# Designing a nanobody against a Bacillaceae antibiotic biosynthesis monooxygenase

The target is an antibiotic biosynthesis monooxygenase from Bacillaceae.

Target sequence: MDRFGLFGKLTAKDGYGEQLASILLEASHAMKEVSGCELYVVSAAENEPDAVMVYEVWINEEAHKASLAMEATQNLIMQAKPIIAGMERISTFKPVGGKGL

Starting nanobody, numbered sequentially along the chain: QVQLQESGGGVVGPGGSLRLACAFSGRTSDIFVVAWFRQTPGEERDFVAAILLDNGYTSYGDFVEGRFTITRDNAKNTVNLQMNFLKPEDTADYYCAAVTKGEYGLPEFYWGQGTQVTVSS

Predicted structure:
């Protein structure tokens, strides 16, 4: 089965970047309880104070799709939707291995 | 745009079984996941199970421990939750949700009104 990797960027409304990062970091802690999630890394975007980058690895794409129904995703959407200005999926990929996996 | 109706809740003794059903209608072609949640008073909703409608992939909350099975009846636009070996801790309101692709690619949730499950000693 192929692992599923995804790299995304969420952009908050002006001045809300730190709040958006905090919301995403909370979601990352909830992912510790999600067995299909192998990696979930939240990063500040360089030179873009209102953008937050998320790098994810899942055991397969189905596990990622199913996670969209989970309470961590609901909580993320509920908190982020009022302050979000944009969302972009930069890339998807098939992780083949590496340190941390 | 999506309507959901749960059924099958009730009262059972410990170790008993119930089968919940979630019937969905409306713009059902946009739904990609159907899920079950449960909630006790004063607590957040807990994820119980999900099924992908395209290929039948299933996922379960850790507390399920193999006791519940989510299935889809393709002919009836119905998703079922077979609940076996029920414990008093399973007492809750059970909600189904349909997840569609929403604005900006963010998931959008449609909820039923819930069905009560009570496991009494």
């Amino acid at each position: 089965m192929d692992r599923f990797g995804l790299f995304g960027k969420l952009t908050a409304k002006d001045g809300y970047g730190e709040q958006l990062a905090s919301i995403l970091l909370e979601a990352s802690h909830a992912m510790k309880e999600v067995s299909g999630c192998e990696l979930y890394v939240v990063s500040a975007a360089e030179n873009e104070p209102d953008a937050v980058m998320v790098y994810e690895v899942w055991i397969n794409e189905e596990a990622h799709k199913a996670s969209l129904a989970m309470e961590a995703t609901q909580n993320l959407i509920m908190q982020a939707k009022p302050i979000i200005a944009g969302m972009e999926r930069i890339s998807t990929f098939k992780p083949v291995g590496g340190k941390g996996l | 745009q999506v309507q959901l109706q749960e059924s099958g809740g009730g009262v059972v003794g410990p170790g008993g079984s119930l089968r919940l059903a979630c019937a969905f209608s409306g713009r059902t072609s946009d739904i990609f996941v159907v899920a079950w949640f449960r909630q006790t008073p004063g607590e957040e909703r807990d994820f119980v199970a999900a099924i992908l409608l395209d290929n039948g992939y299933t996922s379960y909350g850790d507390f399920v421990e193999g006791r519940f099975t989510i299935t889809r009846d393709n002919a009836k636009n119905t998703v079922n939750l077979q609940m076996n070996f029920l414990k008093p801790e399973d007492t809750a309101d059970y909600y189904c949700a349909a997840v569609t692709k929403g604005e900006y690619g963010l998931p959008e949730f449609y909820w039923g009104q819930g069905t009560q499950v009570t496991v009494s000693s």

Every structure and binding outcome here is computed rather than measured.

## Step 1: D54R

Does the D54R variant retain, exceed or fall short of the predicted binding of the baseline, our starting design?

Result: It falls short. The binder's Asp54, in CDR2, forms a salt bridge with the target's Lys65. Arginine reverses the charge and probably repels that lysine, and the variant has no reliable pose.

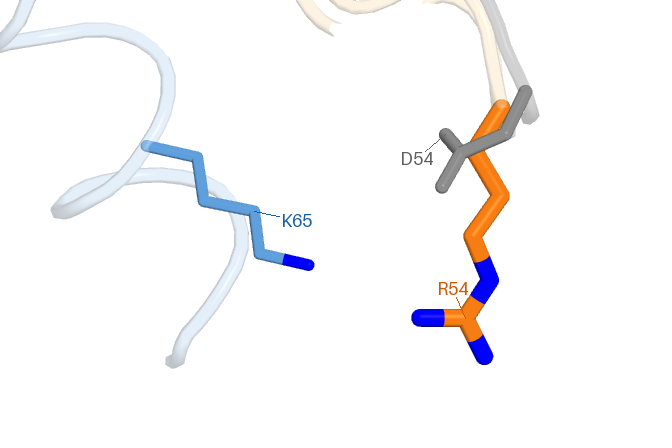
D54R beside the target's Lys65, with the old side chain in gray, the new one in orange and target residues in blue. These views use one predicted model apiece and draw its polar contacts as dashes; the text goes by what most predictions agree on, which may be fewer bonds.

## Step 2: F32Y and Y57R

Briefly, what do F32Y and Y57R do to predicted binding?

Result: They impair it. In the baseline, Phe32 in CDR1 rests against the target's Leu68, while Tyr57 in CDR2 covers its Glu62, Ala63 and Ala66. Adding a hydroxyl to one ring and replacing the other with a flexible cation could each disturb packing. The variant cannot be placed with confidence, and neither mutation can be singled out.

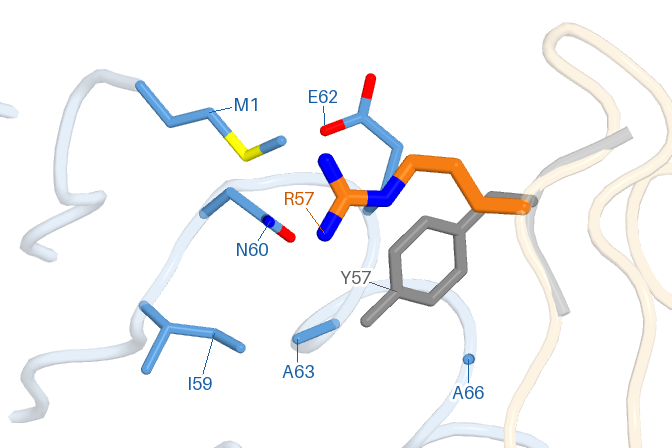
Y57R near the target's Glu62, Ala63 and Ala66, with the variant laid onto the baseline pose.

## Step 3: F109H

True or false: is the F109H variant predicted to bind less tightly than the baseline?

Result: False; it is predicted to bind more tightly. Phe109 in CDR3 lies against the target's Ala69 and Gln74. Histidine keeps the Gln74 contact and hydrogen-bonds to the backbone of Leu68, which phenylalanine's ring cannot do. That bond plausibly explains the gain.

Elsewhere, the binder's Asp46 is no longer close to the like-charged Glu71 of the target, and Tyr57 loses touch with Ala66. F109H joins the baseline.

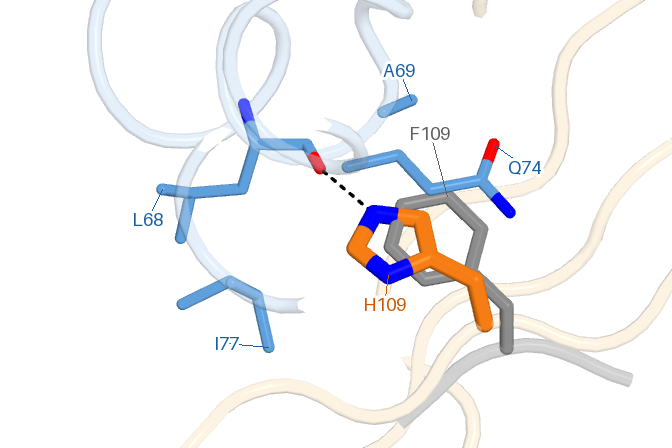
F109H among the target's Leu68, Ala69, Gln74 and Ile77.

## Step 4: Y104F

A quick check on Y104F: predicted gain, loss or wash?

Result: A wash. Tyr104 in CDR3 has no consistent target contact, and phenylalanine only grazes the target's Ala85 and Met87, so the hydroxyl seems dispensable. The binder's Val99 picks up Leu68, His109 picks up Thr73 and Tyr57 loses Ala63, with no clear net effect. The baseline keeps tyrosine.

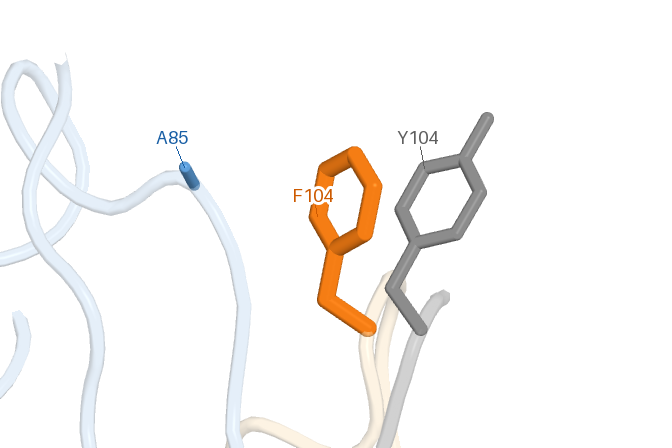
Y104F near the target's Ala85.

## Step 5: L52Q

What is the predicted effect of L52Q on binding?

Result: Negative, and strongly so. Leu52 in CDR2 nestles against the target's Glu62, Lys65 and Ala66. Although glutamate and lysine have charged tips, their carbon stems offer nonpolar surface. A polar amide probably suits that surface poorly, and no dependable pose emerges. Leucine stays.

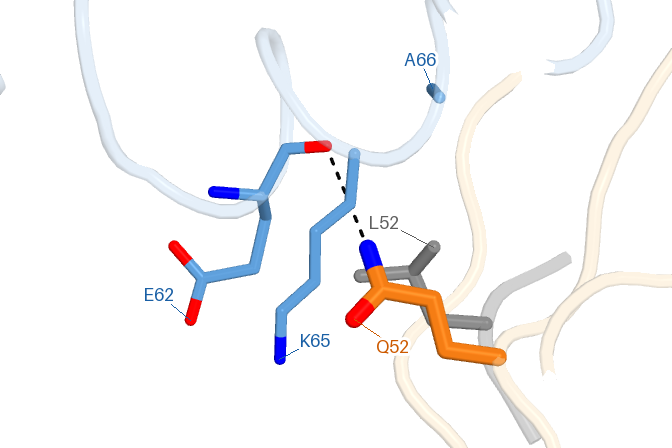
L52Q beside the target's Glu62, Lys65 and Ala66.

## Step 6: D54Y

Does the D54Y variant retain, exceed or fall short of the baseline's predicted binding?

Result: It falls short. Tyrosine still reaches the target's Lys65, but a hydrogen bond replaces the salt bridge. Together with D54R, this suggests that Lys65 favors a negative partner over a neutral or positive one. Asp54 stays.

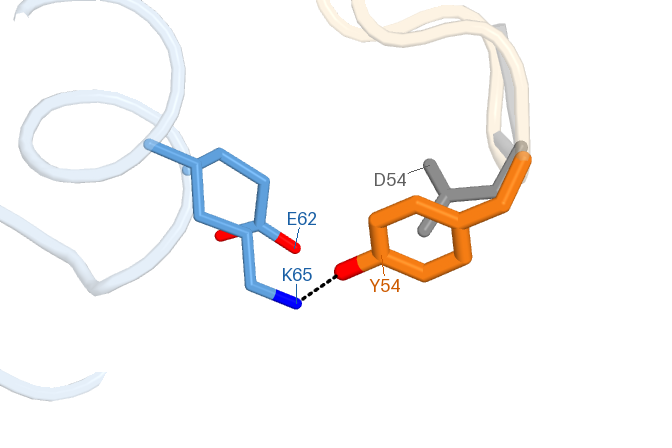
D54Y near the target's Glu62 and Lys65.

## Step 7: V33R and V99M

Briefly, what do V33R and V99M do to predicted binding?

Result: They impair it severely. Val33 in CDR1 and Val99 in CDR3 both sit against the target's Ala69. Such a small residue lets the binder come close, so longer side chains may not fit. The variant has no trustworthy pose, and either mutation could be responsible. Both are dropped.

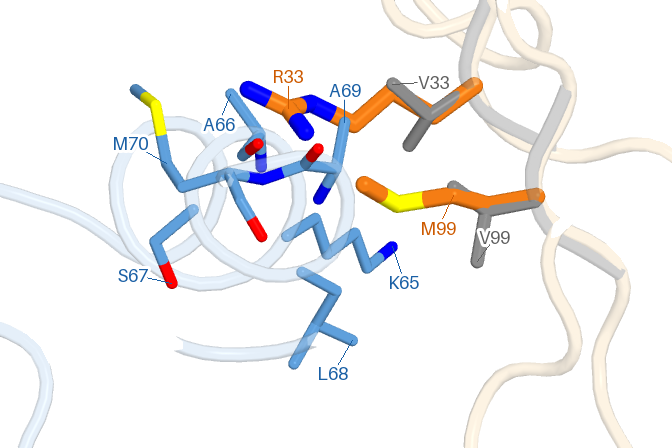
V33R and V99M along the target's Lys65 to Met70, with the variant laid onto the baseline pose.

## Step 8: Y57H and H109V

True or false: is the variant with Y57H and H109V predicted to bind less tightly than the baseline?

Result: True. The baseline's Tyr57 contacts the target's Glu62 and Ala63, while His109 touches Gln74 and bonds to the Leu68 backbone. Histidine offers a smaller ring at 57, and valine's side chain cannot hydrogen-bond at 109. Either loss could matter, but the pose is too uncertain to say. Neither mutation is kept.

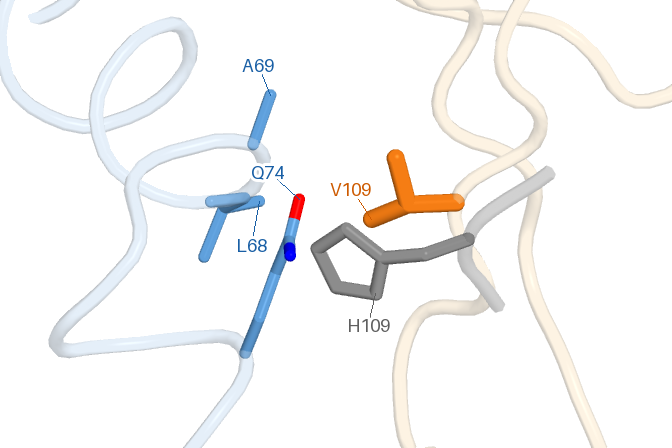
H109V near the target's Leu68, Ala69 and Gln74.

## Step 9: V33I and D54Y

A quick check on V33I with D54Y: predicted gain, loss or wash?

Result: A large loss, with no convincing pose. Replacing the binder's Asp54 removes its salt bridge to Lys65, but that alone costs less in step 6. The further drop points to V33I, at least in this pairing: even one extra carbon may crowd the target's Ala69. The baseline is unchanged.

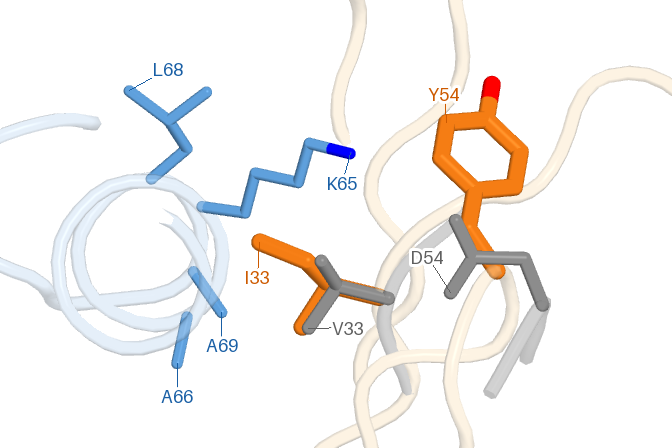
V33I and D54Y near the target's Lys65, Ala66, Leu68 and Ala69, with the variant laid onto the baseline pose.

## Step 10: I31V and G105E

What is the predicted effect of I31V with G105E?

Result: Positive. Position 31 in CDR1 makes no lasting target contact with either side chain, and position 105 in CDR3 only brushes the target's Met87 before and after. Their own contacts do not explain the gain.

Elsewhere, the binder's Tyr104 settles onto Ile84 and Ala85, Tyr57 regains Ala66, and Leu106 leaves Met87. Replacing a flexible glycine may reshape CDR3, though neither mutation is tested alone. Both join the baseline.

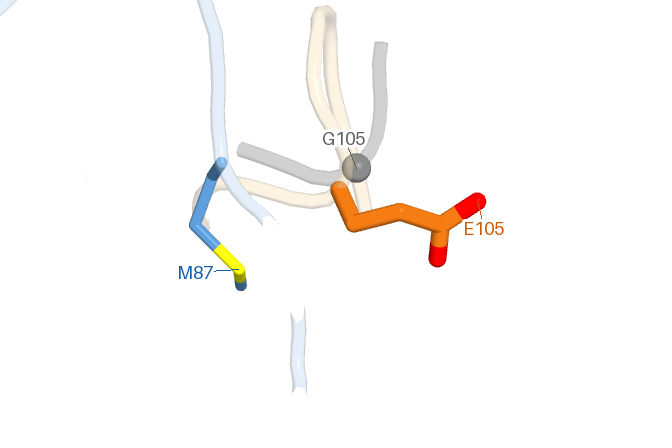
G105E beside the target's Met87.

## Step 11: A35L

Does the A35L variant retain, exceed or fall short of the baseline's predicted binding?

Result: It falls far short. Ala35 in CDR1 makes only glancing contact with the target's Ala69, but that need not mean there is room to fill. Leucine probably crowds the interface or the binder's own neighboring residues, and no reliable pose is found. Alanine stays.

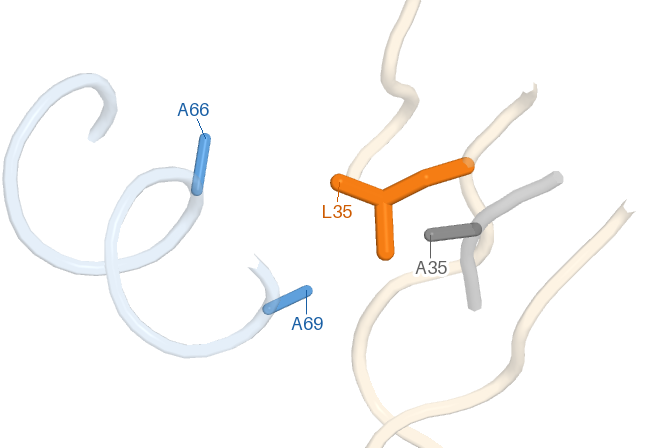
A35L near the target's Ala66 and Ala69.

## Step 12: V33L and Y57K

Briefly, what do V33L and Y57K do to predicted binding?

Result: They impair it greatly, leaving the pose unresolved. In this baseline, Val33 skims the target's Lys65 and Ala69, and Tyr57 covers Glu62, Ala63 and Ala66. Added bulk at 33 and a missing ring at 57 are both plausible causes. Whatever attraction lysine offers Glu62 does not rescue the pair, which is dropped.

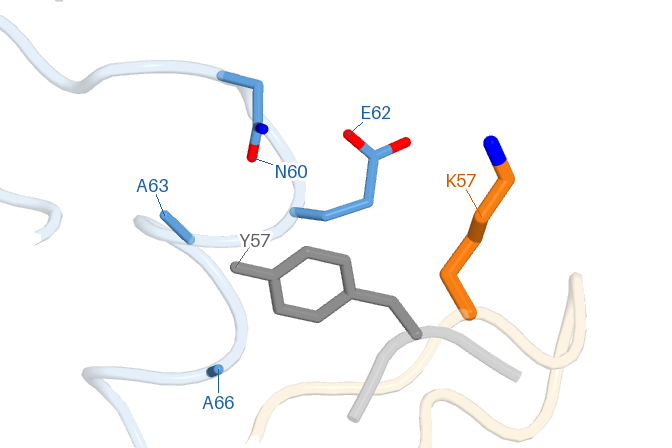
Y57K near the target's Asn60, Glu62, Ala63 and Ala66.

## Step 13: Y104F

True or false: on the present baseline, is Y104F predicted to weaken binding?

Result: False; predicted binding is roughly equal. The binder's Tyr104 now lies along the target's Ile84, Ala85 and Gly86 and hydrogen-bonds to the Ala85 backbone. Phenylalanine loses the bond but keeps the packing, which suggests that the ring matters more than the hydroxyl. Tyrosine stays.

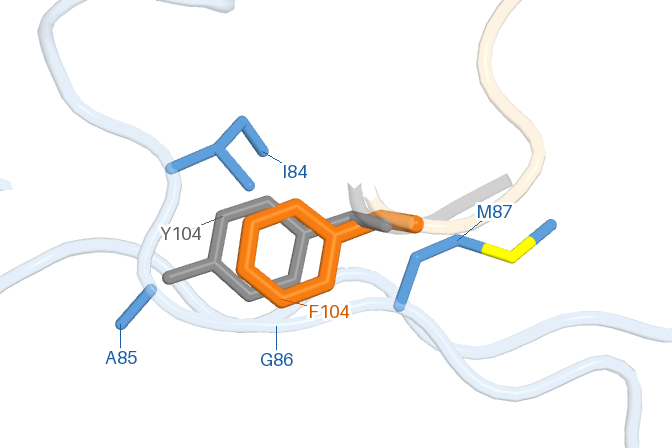
Y104F along the target's Ile84, Ala85, Gly86 and Met87.

## Step 14: V99T

A quick check on V99T: predicted gain, loss or wash?

Result: A gain. Threonine keeps valine's branched shape but swaps a methyl for a hydroxyl. This CDR3 position shifts its contact from the target's Ala69 to Leu68, and the binder's Val33 closes onto Ala69. No new hydrogen bond to the target appears, so a snugger fit is the likelier explanation. V99T joins the baseline.

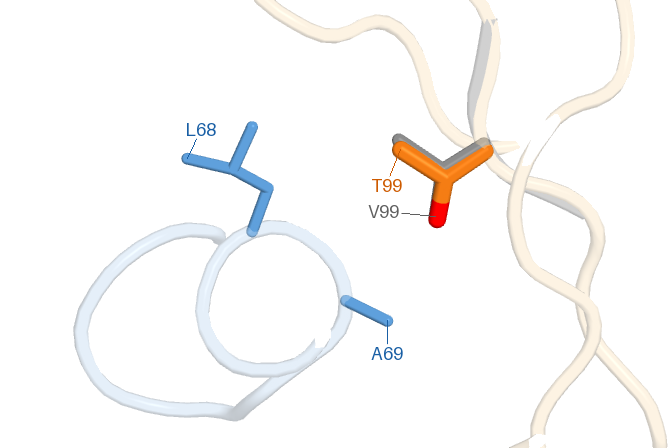
V99T beside the target's Leu68 and Ala69.

## Step 15: N55E and K101L

What is the predicted effect of N55E with K101L?

Result: Positive. Asn55 in CDR2 hydrogen-bonds to the target's Glu62. The longer glutamate instead leans on Glu62 and forms a salt bridge with Lys65, while the binder's Asp54 gives up its own. Position 101 in CDR3 has no persistent contact as lysine or leucine.

The binder's Pro107 also gains Thr73, and Asp46 again approaches the like-charged Glu71. Glu55 may be a better-placed partner for Lys65, but an indirect contribution from K101L cannot be excluded. Both join the baseline.

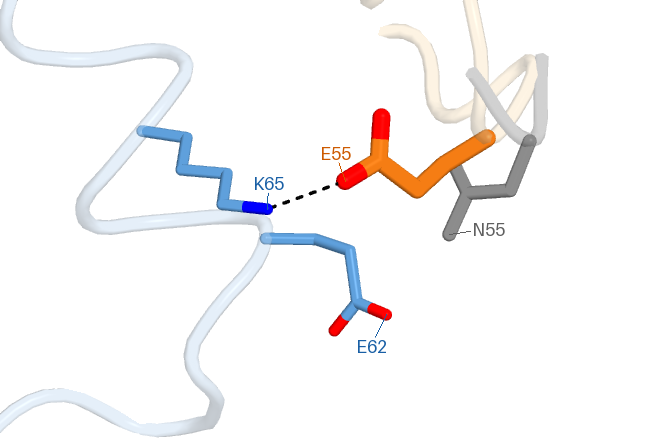
N55E beside the target's Glu62 and Lys65.

## Step 16: L106M and H109L

Does the variant with L106M and H109L retain, exceed or fall short of the baseline's predicted binding?

Result: It falls short. In CDR3, Leu106 contacts the target's Ile77 and Ile84, whereas methionine meets Met87. Leucine at 109 trades Gln74 and the Leu68 backbone bond for Ile77 and Met78.

The whole binder shifts, with framework Phe37 moving from Glu71 to Met78 and Phe47 from Met70 to Glu71. The new nonpolar contacts apparently do not repay what is lost, though the two mutations cannot be separated. Neither is kept.

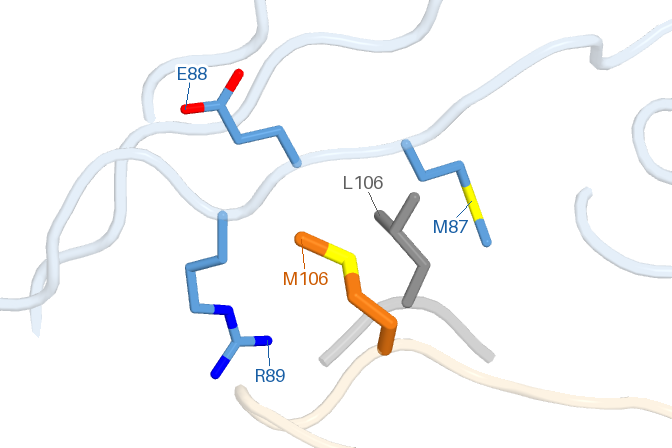
L106M near the target's Met87, Glu88 and Arg89, with the baseline binder laid onto the new pose.

## Step 17: Y57D

Briefly, what does Y57D do to predicted binding?

Result: It impairs it severely, and no credible pose remains. Aspartate removes the ring covering the target's Glu62, Ala63 and Ala66 and puts a negative charge near Glu62. Both effects probably hurt. Paired variants with arginine, histidine or lysine here also fare worse, consistent with a need for tyrosine's broad ring. Tyr57 stays.

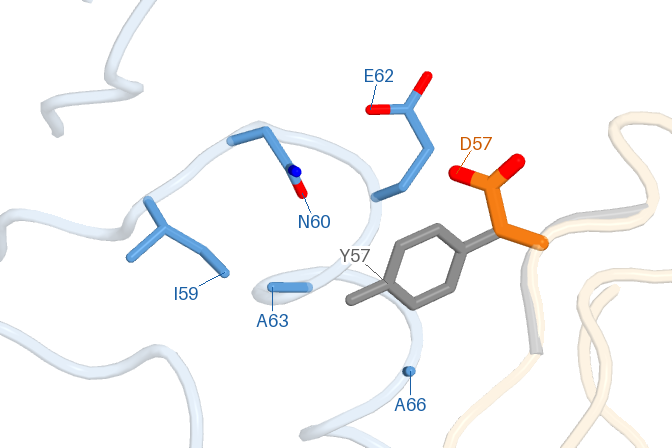
Y57D near the target's Glu62, Ala63 and Ala66, with the variant laid onto the baseline pose.

## Step 18: L52F and E108D

True or false: is the variant with L52F and E108D predicted to bind less tightly than the baseline?

Result: True, by a wide margin. At binder position 52, phenylalanine keeps the target's Lys65 but loses Glu62 and Ala66. In CDR3, aspartate preserves Glu108's salt bridge to Lys81 and also presses against that lysine.

The pose shifts, moving the binder's Phe37 from Glu71 to Met78 and Phe47 off Met70. The bulky ring may fit poorly, or the shorter acid may pull the loop aside. Both mutations are dropped.

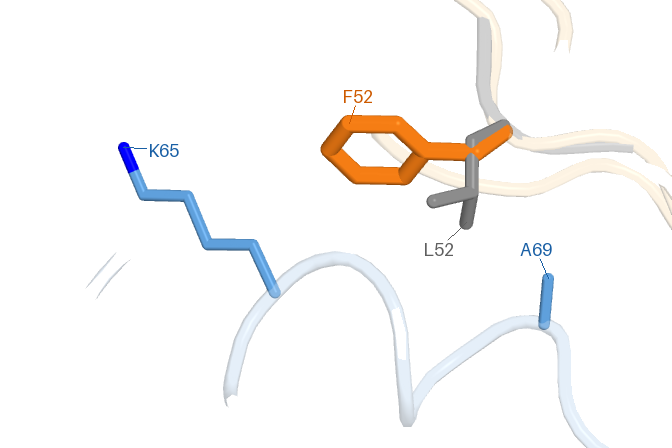
L52F near the target's Lys65 and Ala69, with the baseline binder laid onto the new pose.

## The final design

The best design is the baseline from step 15, carrying I31V, N55E, V99T, K101L, G105E and F109H. Its predicted binding is far better than the starting design's, and its interface is modelled with confidence.

Final sequence: QVQLQESGGGVVGPGGSLRLACAFSGRTSDVFVVAWFRQTPGEERDFVAAILLDEGYTSYGDFVEGRFTITRDNAKNTVNLQMNFLKPEDTADYYCAATTLGEYELPEHYWGQGTQVTVSS

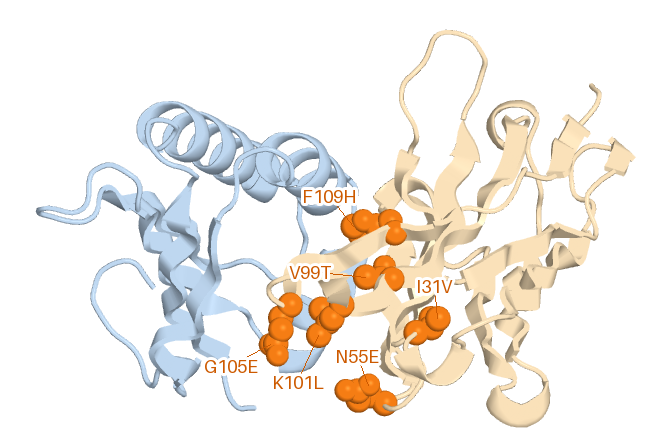
The final complex, with the target in pale blue, the binder in pale orange and side chains that differ from the start as orange spheres.

## What this target wants from a binder

At the target's Glu62 to Ala66, the predictions favor leucine at binder position 52, tyrosine at 57 and an acidic partner for Lys65, supplied first by Asp54 and finally by Glu55.

Around Leu68 and Ala69, they favor compact side chains: Val33, Ala35 and Thr99. His109 adds a hydrogen bond to the Leu68 backbone, while Phe32 and Pro107 contact that leucine.

Farther along, the modelled interface uses a ring at 104, either tyrosine or phenylalanine, against Ile84 to Gly86. Leu106 meets Ile77 and Ile84, and Glu108 pairs with Lys81. The framework's Phe37, Arg45, Phe47 and Trp111 engage Met70, Glu71 and Gln74, though none is tested by mutation.

The predictions disfavor glutamine at 52, arginine or tyrosine at 54, aspartate at 57 and leucine at 35. On evidence from paired mutations only, they also argue against enlarging Val33 or replacing His109 with an aliphatic side chain.